Substitutions in a minibinder against an HMG box protein

The binder covers a mixed surface on an HMG box domain-containing protein from Pomacea canaliculata: a hydrophobic patch rich in methionine, bordered by lysines and arginines. The starting design, a 63-residue minibinder, meets this surface mainly with its first two helices. All structures and outcomes described here come from computation, not from experiment.

Target sequence: MAYKLLAEEEYQDYKQKFLVFLDGLSEEEKAQLHDERLKMARHDRLRDKQELYDLGKPKRPPNGYMAFVRSSLHERGDVPMKQFMKELADCWRNIPKEEKEIYEEDARIEREKYKKELEEWEKKMIEIGREDVVRKSSFVKAKRT

Starting binder: MVLDDESDFEMLADEILDIGDDTDDPDVDYPDVVVAAYSGDPEHLSPSSRRFLRRIMRALRRR

In silico complex, binder last:
Amino acid sequence: MAYKLLAEEEYQDYKQKFLVFLDGLSEEEKAQLHDERLKMARHDRLRDKQELYDLGKPKRPPNGYMAFVRSSLHERGDVPMKQFMKELADCWRNIPKEEKEIYEEDARIEREKYKKELEEWEKKMIEIGREDVVRKSSFVKAKRT
Amino acid sequence: MVLDDESDFEMLADEILDIGDDTDDPDVDYPDVVVAAYSGDPEHLSPSSRRFLRRIMRALRRR
């Protein structure tokens, strides 16, 4: 009882100190703190995805534009990403239609393969009692039939 | 909420693909969505692209 009350008092003290800390930050410091939290969330998300890949979940293939961007990243050099993305968007809009269709057709083929692999993987997950990792839309569709 | 390097693109791309699988909206302009994600300026996006970007950025904040 006494140690539980003490832990709650320490938690409330922590919250108050954190609020005071936030009040003391400049706008630049607040922006930097937010950016660091976003990067930490990215790391946690990658760890959760790794569990699914360890279970055999197929990886999502890129769409045509994203494949174009990935193939172009090595050309960025010292250009800031913000500006480079604008340049790539302009390039994609001006790319010859025949070249664009190569990217789009490849993406379409890979996406159809992925859809089949994902359906097979989800059936396996249901069979082993891991319905928690299956898409809700797939579960709803299966129940309706 | 500042995207600034190439590894941030991979995280953005994963979310675009995840959300795109559940939504098949032909009015979404993927180049504009990516540019707006990096610029932080959605002002010139179509309604469909703005909605899509909003969903992506919300998902990037969640854990």
């Amino acid at each position: 009882m006494a140690y539980k009350l003490l832990a709650e008092e320490e938690y409330q003290d922590y919250k108050q100190k954190f609020l005071v800390f936030l009040d003391g930050l400049s706008e630049e410091e607040k922006a930097q703190l937010h950016d660091e939290r976003l990067k930490m969330a990215r790391h946690d998300r990658l760890r959760d995805k790794q569990e699914l890949y360890d279970l055999g979940k197929p990886k999502r293939p890129p769409n045509g534009y994203m494949a174009f961007v990935r193939s172009s990243l090595h050309e960025r050099g010292d250009v800031p990403m913000k500006q480079f993305m604008k340049e790539l968007a302009d390039c994609w809009r001006n790319i010859p239609k025949e070249e664009k269709e190569i990217y789009e057709e490849d993406a379409r083929i890979e996406r159809e393969k992925y859809k089949k692999e994902l359906e097979e993987w989800e059936k396996k997950m249901i069979e082993i009692g891991r319905e928690d990792v299956v898409r809700k839309s797939s579960f709803v569709k299966a129940k309706r039939t | 909420m500042v995207l600034d390097d190439e590894s941030d693109f991979e995280m953005l791309a994963d979310e675009i693909l995840d959300i795109g699988d559940d939504t098949d909206d032909p009015d979404v302009d993927y180049p504009d969505v990516v540019v707006a994600a990096y610029s932080g300026d959605p002002e010139h996006l179509s309604p469909s692209s703005r909605r899509f970007l909003r969903r992506i950025m919300r998902a990037l904040r969640r854990r």

Each mutant is built from the running best, initially the starting design, and its substitutions are kept only if it improves on that design.

The predicted affinity conferred by Ser39 to Thr roughly equals that of the running best. This second-helix serine only grazes target Lys82, and threonine merely brushes Lys82 and Lys86.

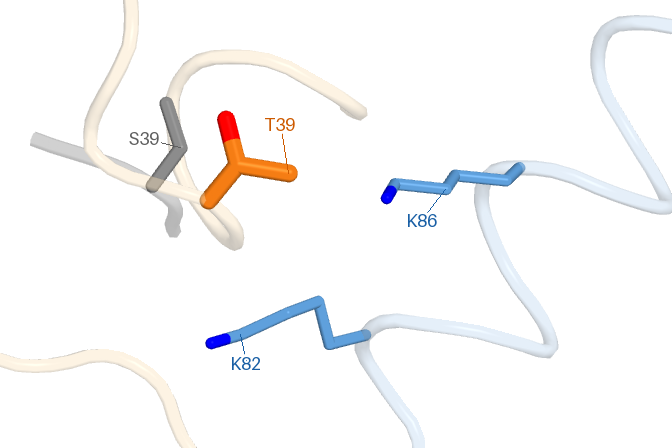
Ser39 to Thr, with the old side chain in gray, the new one in orange, and target Lys82 and Lys86 in blue. The close-ups each come from a single predicted structure, whose polar contacts are dashed; the description keeps to bonds found in a majority of the models.

Calculations indicate that Ser7 to Asn, Asp21 to Glu, Asp29 to Ser and Pro31 to Gly together strongly disfavor complex formation. Originally, Ser7 has no steady contact, Asp21 pairs with target Arg60 and Arg111, Asp29 pairs with target Arg93, and Pro31 rests on target Tyr65 and Ala89. The mutant cannot be placed reliably on the target, and no single substitution can be blamed.

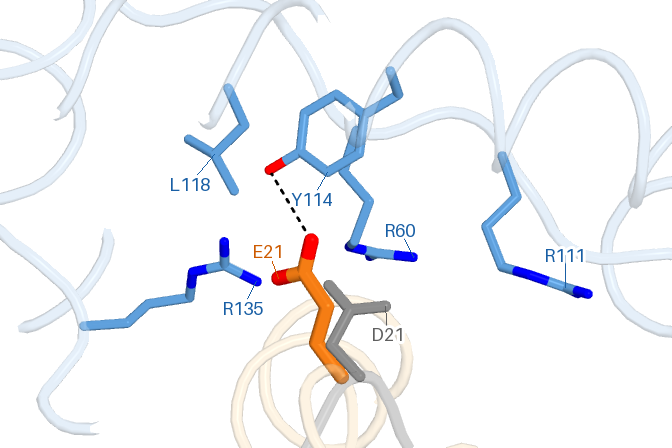
Asp21 to Glu, with target Arg60, Arg111, Tyr114 and Arg135.

The Tyr38 to Gly substitution severely compromises predicted affinity. From the second helix, tyrosine lies against target Met81, Lys82 and Met85, whereas the glycine mutant finds no dependable binding position. Losing the side chain probably empties a hydrophobic contact and may also loosen the helix.

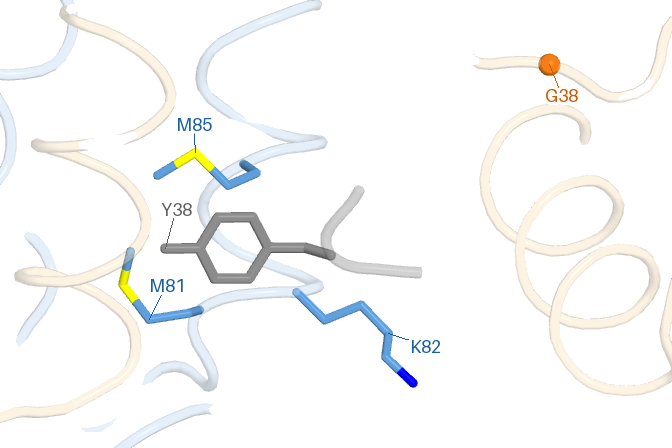
Tyr38 to Gly, laid onto the earlier pose, with target Met81, Lys82 and Met85.

Glu10 to Tyr, in the first helix, is expected to leave affinity intact. A salt bridge to target Arg70 gives way to packing against target Leu73, apparently an even trade.

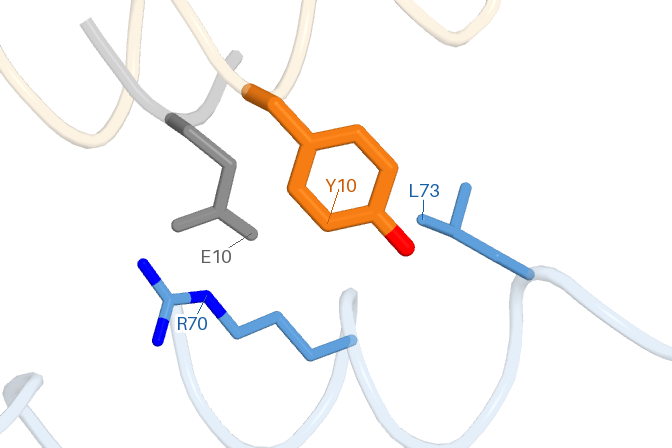
Glu10 to Tyr, with target Arg70 and Leu73.

With Tyr38 to Leu installed, the design is predicted to be an inferior binder. Leucine keeps target Lys82 and Met85 but loses Met81. The binder shifts, and its Glu6 loses a salt bridge to target Arg76. Hydrophobicity alone seems insufficient here without the reach of a ring.

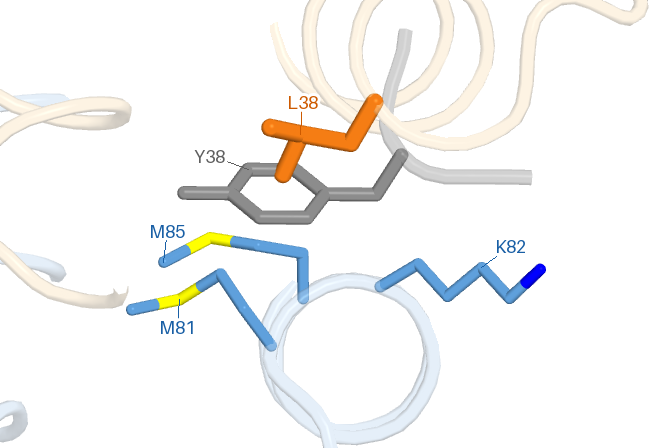
Tyr38 to Leu, with target Met81, Lys82 and Met85.

The sequence containing Glu10 to Arg is modelled to bind with essentially unchanged tightness. The salt bridge to target Arg70 disappears, and arginine finds no lasting partner. Tolerance of a reversed charge suggests that this bridge contributes little.

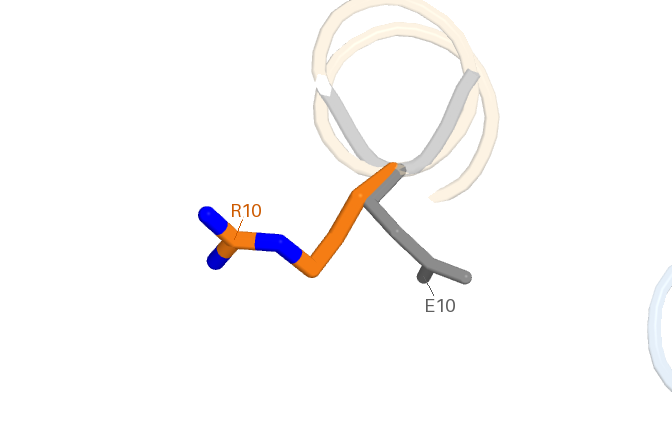
Glu10 to Arg, with the old binder laid onto the new pose.

The predicted affinity conferred by Asp18 to Phe with Arg62 to Ala exceeds that of the running best. Position 18, in the first helix, exchanges salt bridges to target Arg45 and Arg60 for packing against target Lys49 and Leu52. Lysine's long hydrocarbon stem can support a ring, so a basic surface need not demand an acid. Binder Asp21 also gains a bridge to target Lys57. Position 62, in the third helix, has no steady contact before or after, but neither substitution is tested alone. Both are carried forward.

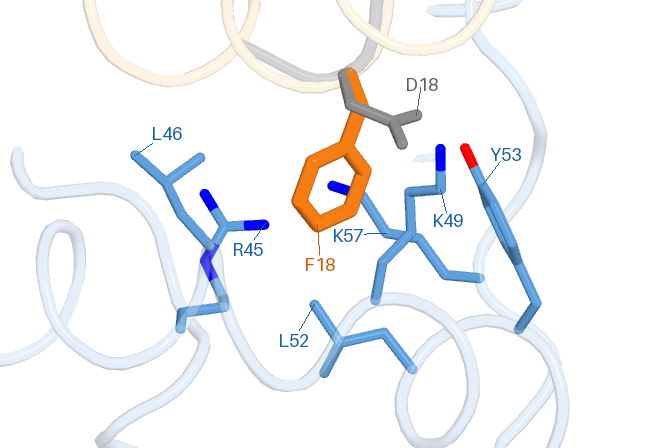
Asp18 to Phe, with the old binder laid onto the new pose, beside target Arg45, Lys49 and Leu52.

Calculations indicate that Asp5 to Ser, Gly20 to Glu, Asp21 to Glu and Tyr38 to Phe together favor complex formation. Where Gly20 offers a backbone hydrogen bond to target Arg60, Glu20 forms salt bridges with Arg60 and Arg111, although binder Asp24 loses its bridge to the latter. Position 21 keeps target Arg60 and Tyr114 while exchanging Lys57 for Arg135. Phe38 retains target Met81 and Met85, and loop position 5 remains peripheral. Better pairing with the arginines is a plausible explanation, but the credit belongs to the group, and all four enter the running best.

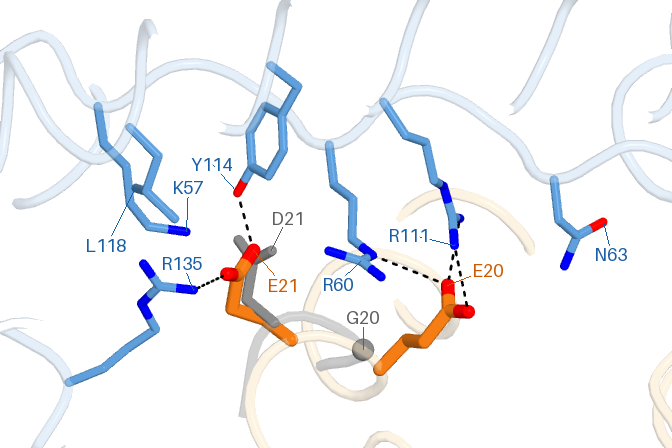
Asp21 to Glu and Gly20 to Glu, with target Lys57, Arg60, Arg111, Tyr114 and Arg135.

The Glu10 to Gln and Val35 to Ala substitutions spare predicted affinity. Position 10 loses its bridge to target Arg70, and alanine scarcely reaches target Met85 and Lys86, against which valine packs. New contacts from binder Phe9 to target Arg70 and Met85 may compensate.

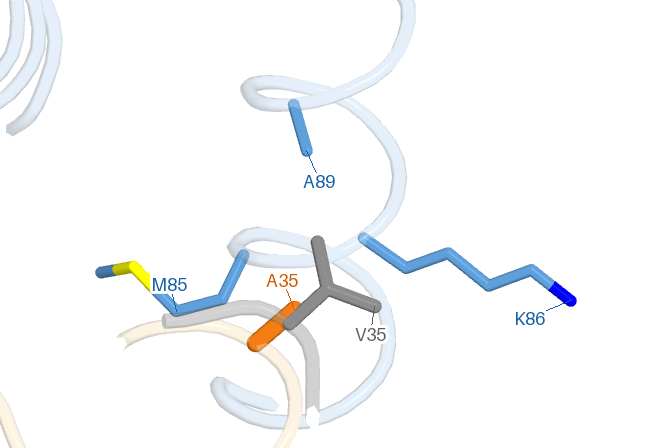
Val35 to Ala, with target Met85, Lys86 and Ala89.

Ile16 to Val is expected to leave affinity much as it is. Both side chains touch target Met66 from the first helix, so the extra carbon of isoleucine appears dispensable.

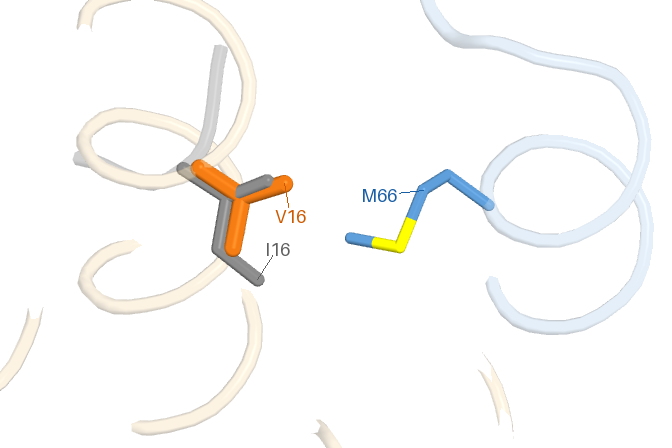
Ile16 to Val, with target Met66.

With Glu21 to Asp installed, the design is computed to be a poorer binder. This reversal isolates one of the earlier four substitutions. Aspartate keeps the bridge to target Arg60 and the hydrogen bond to Tyr114, but no longer packs against that ring, and pairs with Lys57 instead of Arg135. Binder Glu20 also loses target Arg111. Since the charge is unchanged, glutamate's length probably matters.

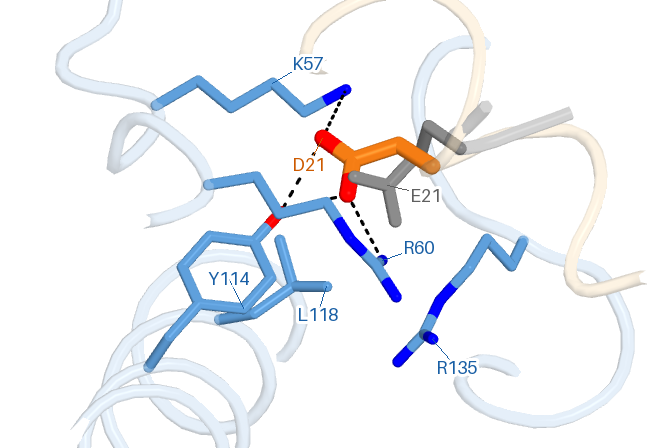
Glu21 to Asp, with target Lys57, Arg60, Tyr114 and Arg135.

The sequence containing Leu17 to Ala is predicted to bind more tightly. From the first helix, leucine covers Arg60, Pro61 and Pro62 in a target loop, while alanine touches only Arg60. Nearby, binder Glu20 leaves target Arg60 and hydrogen bonds to Asn63, and binder Glu21 gains target Lys57. A smaller side chain may let these acids settle more favorably. Ala17 joins the running best.

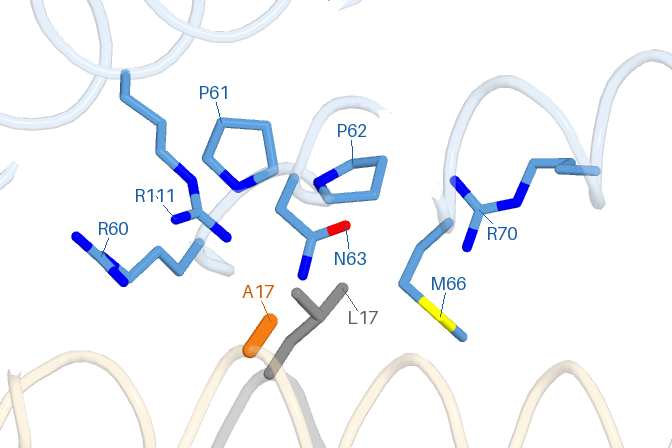
Leu17 to Ala, with target Arg60, Pro61, Pro62 and Asn63.

The predicted affinity conferred by Glu20 to Ile, Glu21 to Gln, Asp32 to Leu and Arg63 to Phe falls far short of that of the running best. Replacing the three acids removes their bridges to target Arg111, Lys57, Arg135 and Arg93, while binder position 63 all but loses target Leu46. The binder shifts and forms other salt bridges. Lost charge complementarity is a likely cause, though the individual effects cannot be separated.

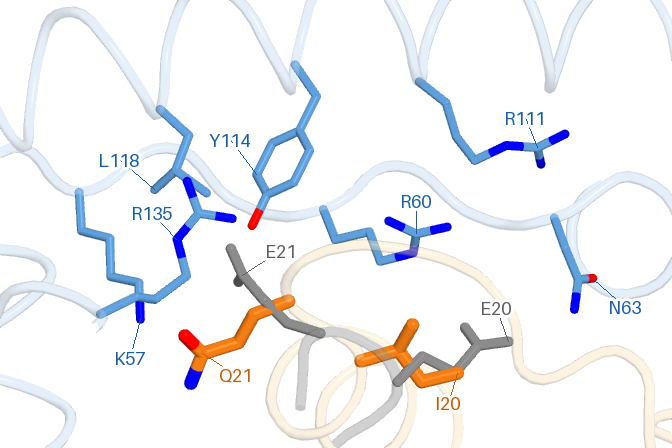
Glu21 to Gln and Glu20 to Ile, with target Lys57, Arg60, Asn63, Arg111, Tyr114 and Arg135.

Calculations indicate that Pro31 to Phe strongly disfavors complex formation. Near the start of the second helix, phenylalanine keeps proline's contacts with target Tyr65 and Ala89 and adds Trp92 and Arg93. Yet the binder moves, separating its Glu6, Glu20 and Val34 from target Met81, Asn63 and Met66, respectively. The ring seems too bulky, gaining local contacts at the expense of the wider fit.

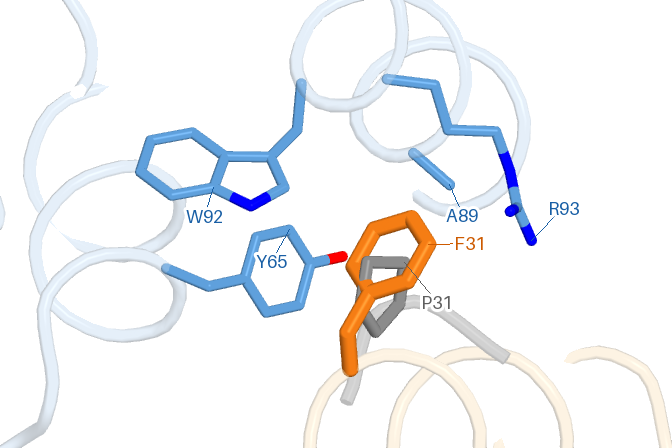
Pro31 to Phe, with target Tyr65, Ala89, Trp92 and Arg93.

The Ser39 to Thr substitution, repeated on the present running best, again has little effect on predicted affinity. Serine now rests against target Lys82, whereas threonine only skims Lys82 and Lys86, suggesting a permissive edge of the interface.

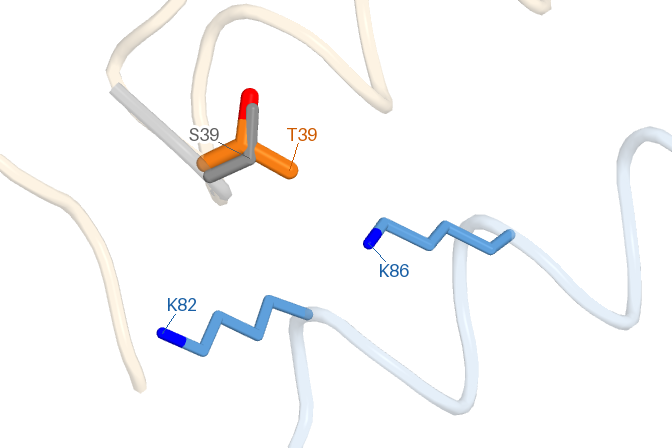
Ser39 to Thr, with target Lys82 and Lys86.

Phe38 to Val is expected to lower affinity. Valine touches target Met81 and Lys82 but loses Met85, and binder Glu6 loses its bridge to target Arg76. Like leucine, valine appears unable to span both methionines.

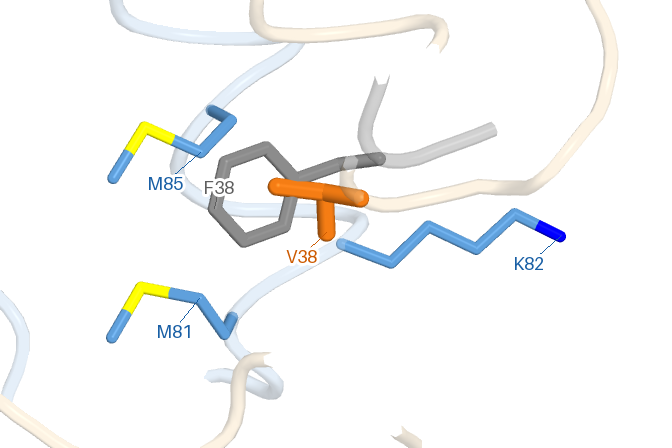
Phe38 to Val, with target Met81, Lys82 and Met85.

The best design overall carries Asp5 to Ser, Leu17 to Ala, Asp18 to Phe, Gly20 to Glu, Asp21 to Glu, Tyr38 to Phe and Arg62 to Ala. Its interface is modelled with confidence, and it is predicted to bind far better than the start.

Final binder: MVLDSESDFEMLADEIAFIEEDTDDPDVDYPDVVVAAFSGDPEHLSPSSRRFLRRIMRALRAR

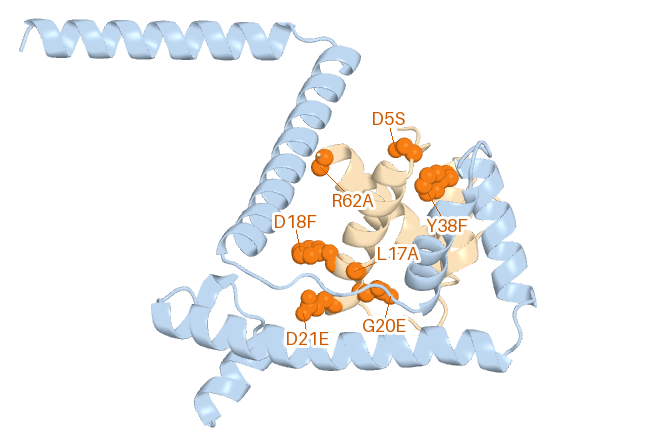
The final complex, with the target in pale blue, the binder in pale orange, and side chains that differ from the start as orange spheres.

Against this target, the predictions favor a fitted hydrophobic center flanked by acids. At the center, they favor an aromatic ring at binder position 38, spanning target Met81 and Met85, and a compact proline at binder position 31, against target Tyr65 and Ala89. Binder Phe9 and Val34 also pack here, though neither is varied. Along the first helix, they favor alanine over leucine at 17 and glutamate over aspartate at 21. Binder Phe18, Glu20 and the acids at 29 and 32, both facing target Arg93, have support only from combined substitutions. Binder positions 10, 16, 35 and 39 tolerate the changes tried. The predictions argue against a small or aliphatic residue at 38, a bulky ring at 31, and stripping several acids from the face that meets the target's lysines and arginines.